Biochemist: What is the starting design, and how does it sit? I have a 92-residue minibinder against a betaproteobacterial DNA primase, or possibly one domain of it.

Target: MSAETILSLLDKVKPTGKGRWQARCPSHADKGPSLSVREMDDGRLLVHCFAGCTVHEIVQAVGLELSDLFPPRPTGNTKGERRPFAAADALRAVGFEALVVCAASARLATGEPLSTVDRERLLQAGERIQSALSGVGL

Binder: PSPEETVRELRRELSDLVLFLIGRFPGPDGTPQLALMDMYGNLMQVGEEVAFGRMSPALARAAFRITLEAHRRYLTDEEFDEQMALFDRLFQ

Backbone model:
Amino acid sequence: MSAETILSLLDKVKPTGKGRWQARCPSHADKGPSLSVREMDDGRLLVHCFAGCTVHEIVQAVGLELSDLFPPRPTGNTKGERRPFAAADALRAVGFEALVVCAASARLATGEPLSTVDRERLLQAGERIQSALSGVGL
Amino acid sequence: PSPEETVRELRRELSDLVLFLIGRFPGPDGTPQLALMDMYGNLMQVGEEVAFGRMSPALARAAFRITLEAHRRYLTDEEFDEQMALFDRLFQ
């Protein structure tokens, strides 16, 4: 979810810098701004309560889950939109495909051949890595 | 169970673990939170892939284990073993 969405669930929101806000903590009886909200360059949200509330308590108090601290997944409208393919998105995609390659290597090291499904998945990993590089102009 | 139900159960279990682990590393430095969110994201993606038949359980298990190993500094040995057992219960 975006920072704007979580901020709309909070009280007494005050910007404190680029991608940074303070607010009333929703998980304790807060009279002043104890909650720090930060949006990272890759869109991940960090929350911290200086009164000691845990992230779990904070997300529960606003009716959110851990997954809501992640940026929204592109909904697949890559047709007709001219937005730059962000290097962070490409790096995340390459990172997961590299994990698949490492897992396949670990399987092959046991002496077992890859199944048809896994062999196809490995070829797809290679294709996805090339696509991510092309998408950022490399 | 359907692939969707299996993924929902995995999400529930991993969310609980990761939120617990994040609470173990308090403070304004977000590095542990970001690392544990990365672990969560990769484990969930592996779970989706195997649940929907895009990986065999054997390949997915290897990917799941590698992800946990990459974040081993945040886990006890018991927590590590419990997550491998969770994978085995859901997908094997």
């Amino acid at each position: 979810m975006s920072a704007e969405t979580i901020l709309s669930l909070l009280d007494k929101v005050k910007p404190t810098g680029k991608g940074r806000w303070q607010a009333r903590c929703p998980s304790h009886a807060d009279k002043g701004p104890s909650l720090s909200v930060r949006e990272m360059d890759d869109g991940r949200l960090l929350v911290h309560c200086f009164a000691g509330c845990t992230v779990h308590e904070i997300v529960q108090a606003v009716g959110l889950e851990l997954s809501d601290l992640f940026p929204p997944r592109p909904t697949g409208n890559t047709k007709g939109e001219r937005r730059p393919f962000a290097a962070a998105d490409a790096l995340r995609a390459v990172g997961f495909e590299a994990l698949v390659v490492c897992a396949a290597s670990a399987r092959l090291a046991t002496g077992e051949p890859l199944s048809t499904v896994d062999r196809e998945r490995l070829l797809q990993a290679g294709e996805r890595i090339q696509s991510a590089l092309s998408g950022v102009g490399l | 169970p359907s692939p969707e139900e299996t993924v929902r159960e995995l999400r529930r279990e991993l969310s609980d673990l990761v939120l617990f682990l994040i609470g173990r590393f308090p403070g304004p430095d977000g590095t542990p939170q970001l690392a544990l969110m990365d672990m969560y994201g990769n484990l969930m993606q592996v779970g989706e892939e195997v649940a929907f038949g895009r990986m065999s359980p054997a390949l997915a298990r290897a990917a799941f284990r590698i992800t946990l190993e990459a974040h081993r500094r945040y886990l006890t040995d018991e927590e590590f073993d419990e997550q491998m057992a969770l994978f085995d219960r859901l997908f094997q």

Structural biologist: Both the structures and the verdicts on binding are computed, not measured. The binder's first helix lies against target Val55, His56 and Leu66. Its second runs from target Arg44 past Phe70 to Phe96, and its third covers target Leu99 and Ala103.

Biochemist: How does I22F with D38S alter the interaction?

Structural biologist: Binder Ile22 touches target Val55, and binder Asp38 forms a salt bridge with target Arg44. The predicted interaction is essentially unaltered, so the parent sequence, our best so far, stays. The phenylalanine adds target Leu66, while the serine hydrogen-bonds to Arg44, perhaps compensating for the bridge.

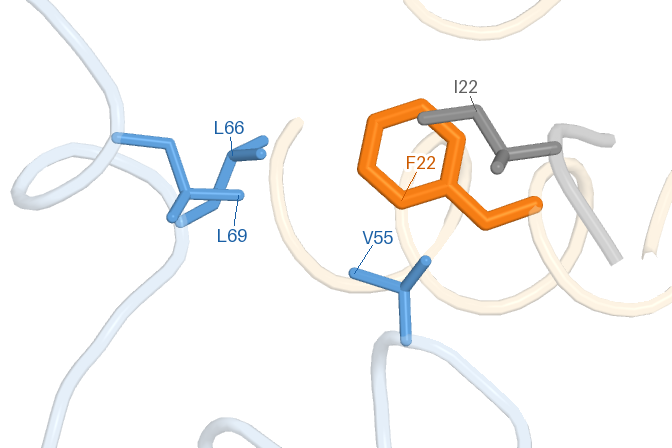
I22F near target Val55, Leu66 and Leu69, with the old side chain gray, the new orange and target residues blue. In every panel, a dashed line is a polar contact in that particular model; the text counts only contacts that most of the models share.

Biochemist: What happens to binding with G41R and R54E?

Structural biologist: Binder Gly41 grazes target Phe70, and binder Arg54 grazes target Val117 and Arg121. Predicted binding improves, and this mutant becomes the parent sequence. The new arginine rests against target Phe70 and Arg92, despite the like charges of target Arg44 and Arg92. The glutamate lies near target Arg121 and Arg128, where negative charge plausibly fits better. Either mutation could be responsible.

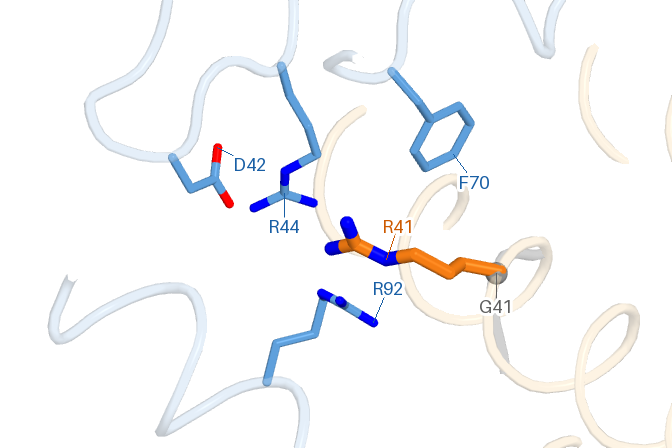
G41R near target Asp42, Arg44, Phe70 and Arg92.

Biochemist: Is M37W with Q45H predicted to bind better?

Structural biologist: Binder Met37 touches target Arg44, Leu69 and Phe70; binder Gln45 touches target Phe96. The mutant is predicted comparable. Tryptophan keeps only Leu69 and histidine keeps Phe96, suggesting some tolerance.

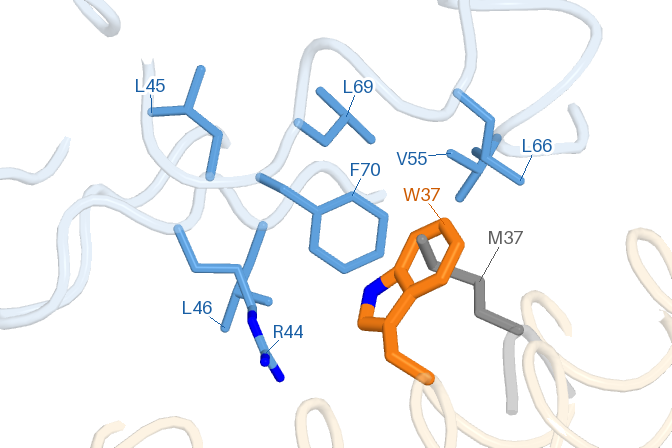
M37W near target Arg44, Leu69 and Phe70.

Biochemist: How would L19F with E49Q change engagement?

Structural biologist: Binder Leu19 touches target His56 and Leu66. Binder Glu49 touches target Phe96 and pairs with target Arg121 and Arg128. Modelled engagement is about unchanged. The binder shifts, bringing the phenylalanine to target Gln22, Pro33 and Phe50. The new glutamine keeps Phe96 and hydrogen-bonds to Arg121, which may suffice.

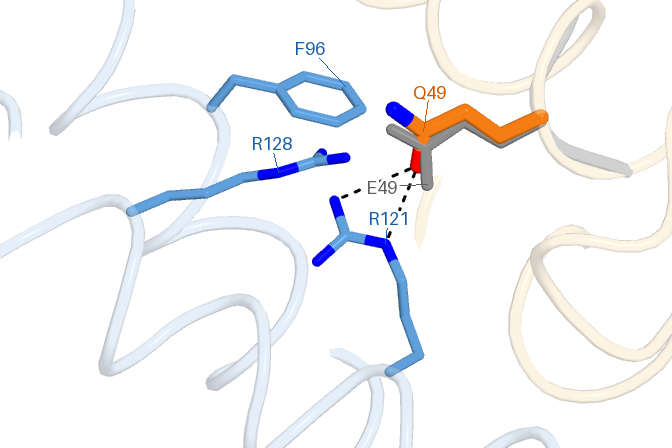
E49Q near target Phe96, Arg121 and Arg128, with the old binder superimposed on the new pose.

Biochemist: How does Q33Y with E49K alter the interaction?

Structural biologist: Binder Gln33 skims target Leu46, Val47 and Val55, while binder Glu49 holds its salt bridges. The predicted interaction is greatly diminished. Tyrosine gains a hydrogen bond to target Leu45's backbone, but lysine loses the bridges and sits near target Arg128, making repulsion a likely contributor.

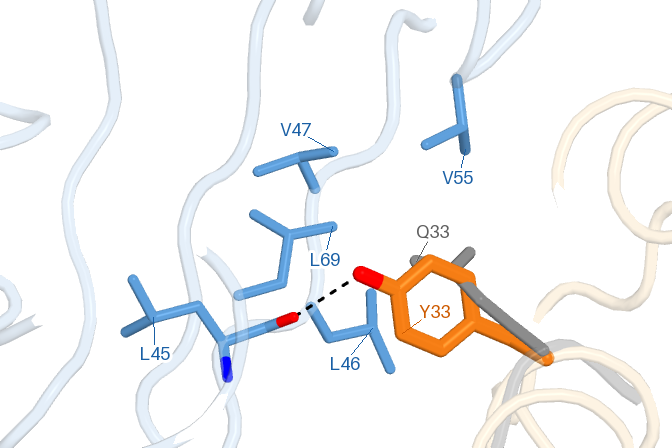
Q33Y near target Leu45, Leu46 and Val55.

Biochemist: What happens with D38R and Y40S?

Structural biologist: Binder Asp38 pairs with target Arg44; binder Tyr40 covers target Leu66 and Phe70. Binding is expected to stay level. Neither replacement makes a lasting contact, and the pose shifts, bringing binder Asn42 onto target Phe96. The contacts don't explain why the losses cost so little.

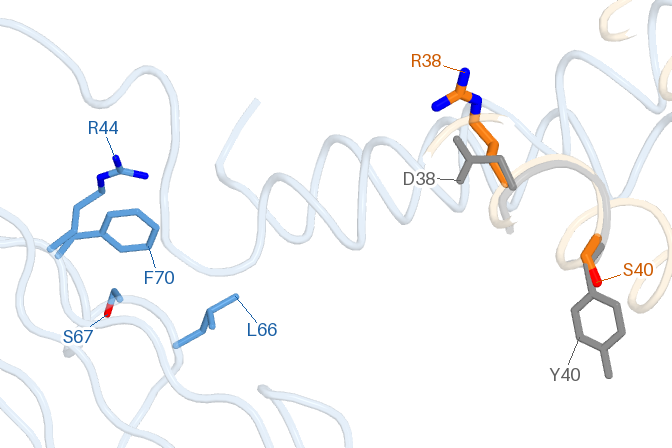
Y40S and D38R near target Arg44, Leu66 and Phe70.

Biochemist: Is V18F with R41I predicted to bind better?

Structural biologist: Binder Val18 touches target Leu66; binder Arg41 touches target Phe70 and Arg92. Predicted binding is comparable. Phenylalanine keeps Leu66 and isoleucine keeps Phe70, so the binder's arginine appears dispensable.

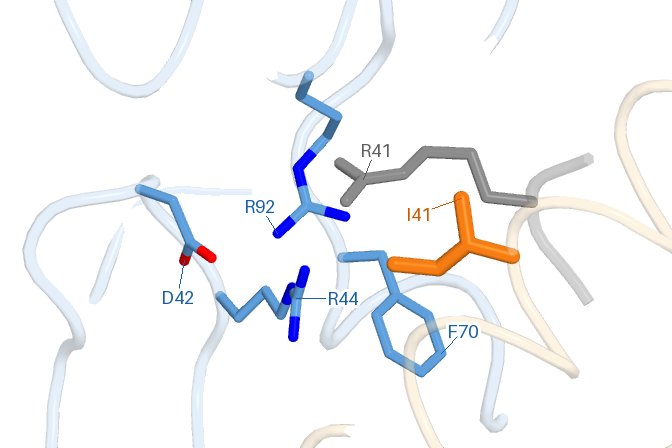
R41I near target Arg44, Phe70 and Arg92.

Biochemist: How would D38G with L59F change engagement?

Structural biologist: Binder Asp38 bridges to target Arg44, and binder Leu59 nestles against target Ala103, Ala104 and Asp118. Predicted engagement weakens. Glycine loses the bridge. Phenylalanine adds target Val100 and Leu114, but binder Met55 leaves target Phe96. Since other mutants tolerate losing that bridge, I suspect the ring's bulk or glycine loosening the helix.

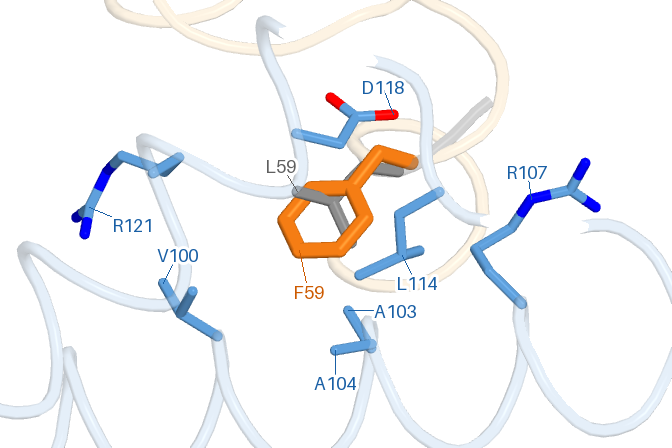
L59F near target Val100, Ala103, Ala104, Leu114 and Asp118.

Biochemist: How does Q33W with I66Y alter the interaction?

Structural biologist: Binder Gln33 makes only glancing contacts, while binder Ile66 sits on target Leu99, Cys102 and Ala103. The computed interaction is diminished. Tryptophan finds no stable partner, tyrosine loses Ala103, and the binder shifts, shedding first-helix contacts. Either ring may be too large.

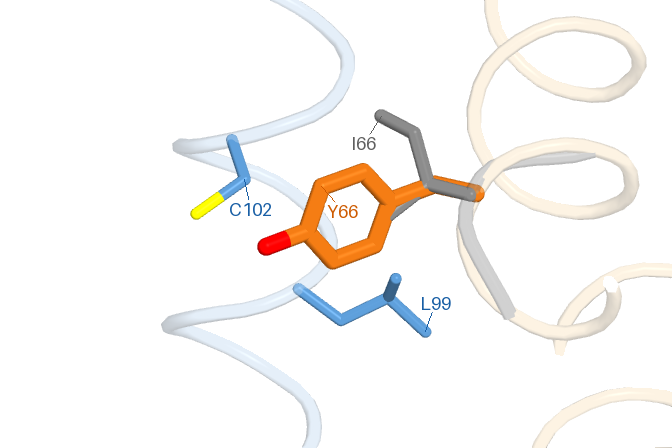
I66Y near target Leu99 and Cys102, with the old binder superimposed on the new pose.

Biochemist: What happens with R41V and L59Q?

Structural biologist: Binder Arg41 lies on target Phe70 and Arg92, and binder Leu59 on target Ala103, Ala104 and Asp118. Predicted binding deteriorates sharply, with no reliable pose to inspect. Given that isoleucine is tolerated at binder position 41, the likelier cause is polar glutamine facing a largely nonpolar patch.

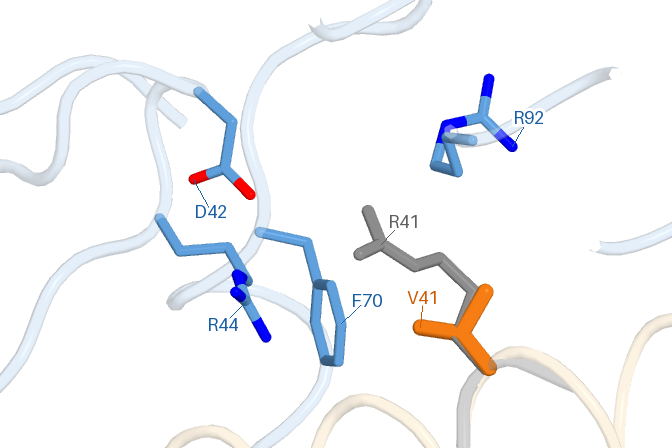
R41V superimposed on the earlier design's pose, near target Arg44, Phe70 and Arg92.

Biochemist: Is L19Q with E49K predicted to bind better?

Structural biologist: Binder Leu19 meets target His56 and Leu66; binder Glu49 pairs with target Arg121 and Arg128. The mutant is predicted far worse. Glutamine keeps only His56, lysine loses the bridges, and binder Ser56 loses its backbone hydrogen bond to target Asp118. Both E49K mutants share that loss and a large drop, implicating the lysine without isolating it.

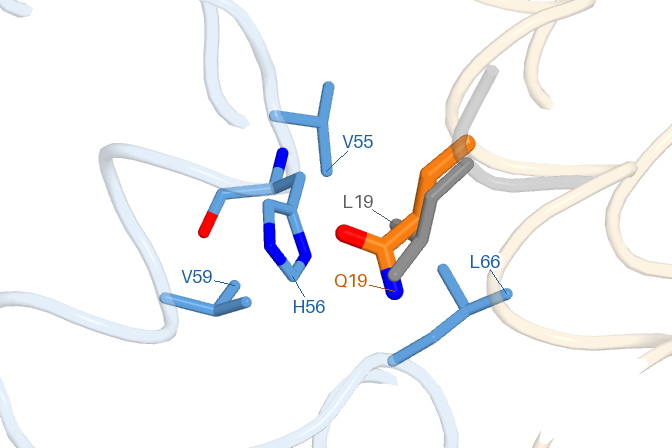
L19Q near target Val55, His56, Val59 and Leu66.

Biochemist: How would F20K with I22M change engagement?

Structural biologist: Binder Phe20 has no consistent target contact; binder Ile22 touches target Val55. Modelled engagement strengthens, and both mutations join the parent sequence. Lysine stays off the target, while methionine spans target Val55 and Leu66. Phenylalanine also spans them in a mutant that gains nothing, so methionine's flexibility or an indirect effect of lysine may matter.

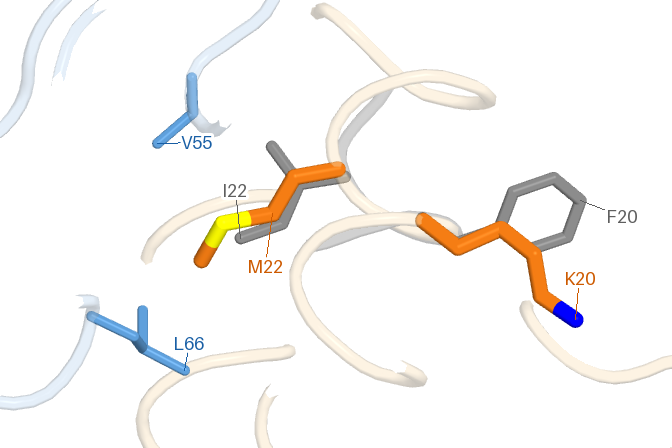
I22M and F20K, with target Val55 and Leu66.

Biochemist: How does L17M with L90M alter the interaction?

Structural biologist: Neither binder Leu17 nor Leu90 steadily touches the target. The predicted interaction is essentially unaltered. The methionines also stay clear, consistent with mild changes outside the interface.

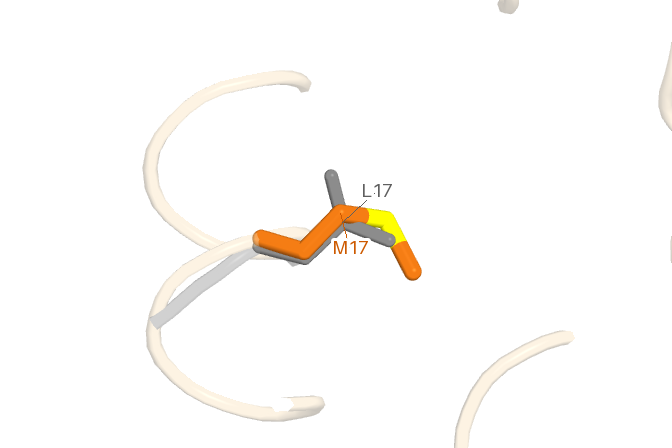
L17M, with no target residue close enough to draw.

Biochemist: What happens with F25H and T67E?

Structural biologist: Binder Phe25 lies off the interface, and binder Thr67 brushes target Leu99. Predicted binding stays level. Histidine remains apart and glutamate still only brushes Leu99, so both positions seem peripheral.

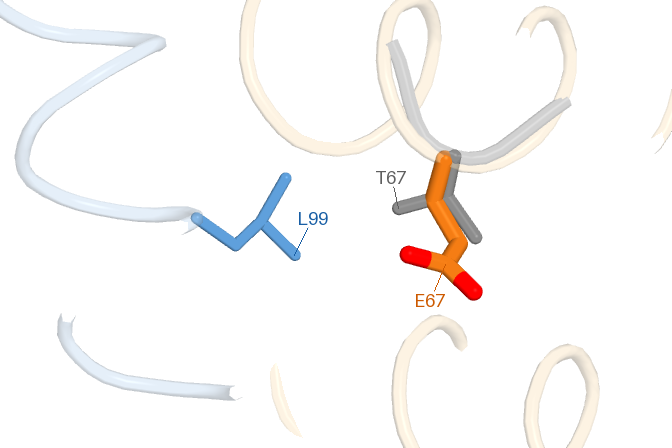
T67E near target Leu99.

Biochemist: Is L34Y with A63I predicted to bind better?

Structural biologist: Binder Leu34 fits among target Met40, Arg44 and Leu46, with a backbone hydrogen bond to that arginine. Binder Ala63 touches target Leu99. The mutant is predicted worse. Isoleucine adds target Val100 and Ala103, but the pose shifts and tyrosine lands on target Pro72 and Arg73, perhaps because it cannot fit leucine's site.

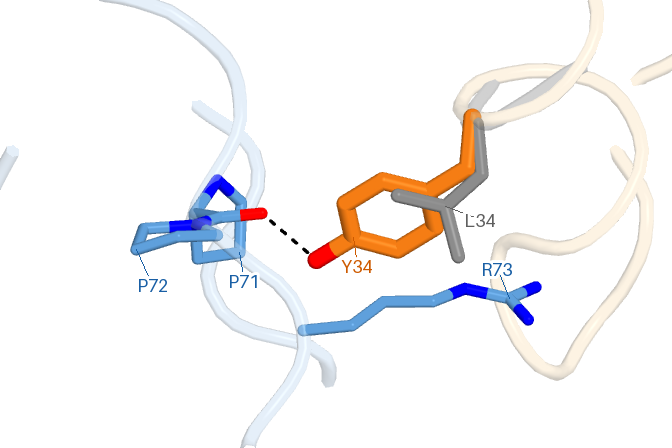
L34Y near target Pro71, Pro72 and Arg73, with the old binder superimposed on the new pose.

Biochemist: How would L34Y with M55Y change engagement?

Structural biologist: Binder Leu34 occupies that same site, and binder Met55 touches target Phe96. Predicted engagement weakens. Binder Tyr34 moves to target Arg73 and binder Tyr55 to target Arg121. The pose shifts again, casting suspicion on the shared L34Y.

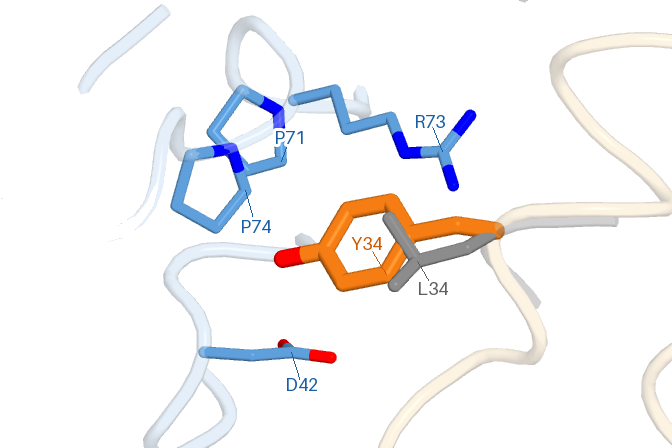
L34Y near target Asp42, Pro71, Arg73 and Pro74, with the old binder superimposed on the new pose.

Biochemist: How does Q45R with E54R alter the interaction?

Structural biologist: Binder Gln45 touches target Phe96; binder Glu54 skims target Val117 and Arg121. The computed interaction is diminished. Binder Arg45 gains a salt bridge with target Glu97 but approaches target Arg121 and Arg128, while binder Arg54 makes only light contact. Added positive charge probably suits this region poorly.

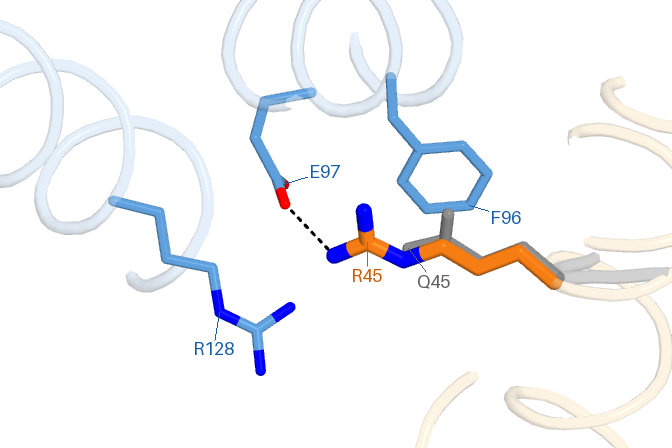
Q45R near target Phe96, Glu97 and Arg128.

Biochemist: Which design comes out best overall?

Structural biologist: The one carrying F20K, I22M, G41R and R54E. It is predicted to bind far better than the start, with a confidently modelled interface.

Final sequence: PSPEETVRELRRELSDLVLKLMGRFPGPDGTPQLALMDMYRNLMQVGEEVAFGEMSPALARAAFRITLEAHRRYLTDEEFDEQMALFDRLFQ

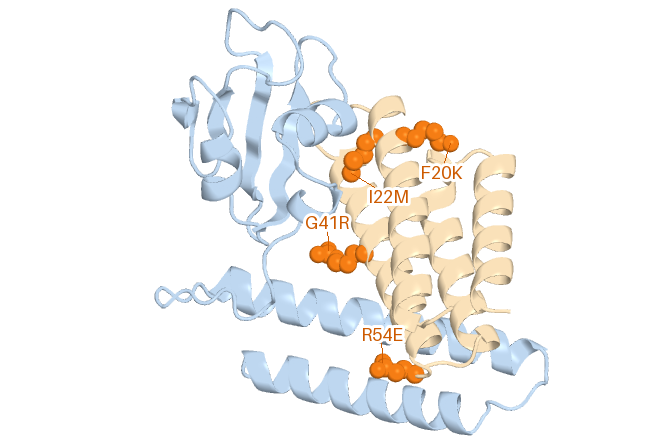
The final complex, with the target pale blue, the binder pale orange and the mutated side chains as orange spheres.

Biochemist: What does this target want from a binder?

Structural biologist: The predictions favor medium-sized nonpolar side chains at several anchors: binder Leu34 against target Met40 and Leu46, binder Leu59 and Ile66 around target Ala103, and binder Met22, accompanied by Lys20, across target Val55 and Leu66. Near target Arg121 and Arg128, they favor glutamate at binder position 54 and glutamate or glutamine at 49. Binder positions 37, 38, 40 and 41 look more forgiving.

They disfavor positive charge at binder positions 45, 49 and 54, aromatic rings at 34, 59 and 66, and glutamine at 59. Because the mutations come in pairs, each preference remains an inference.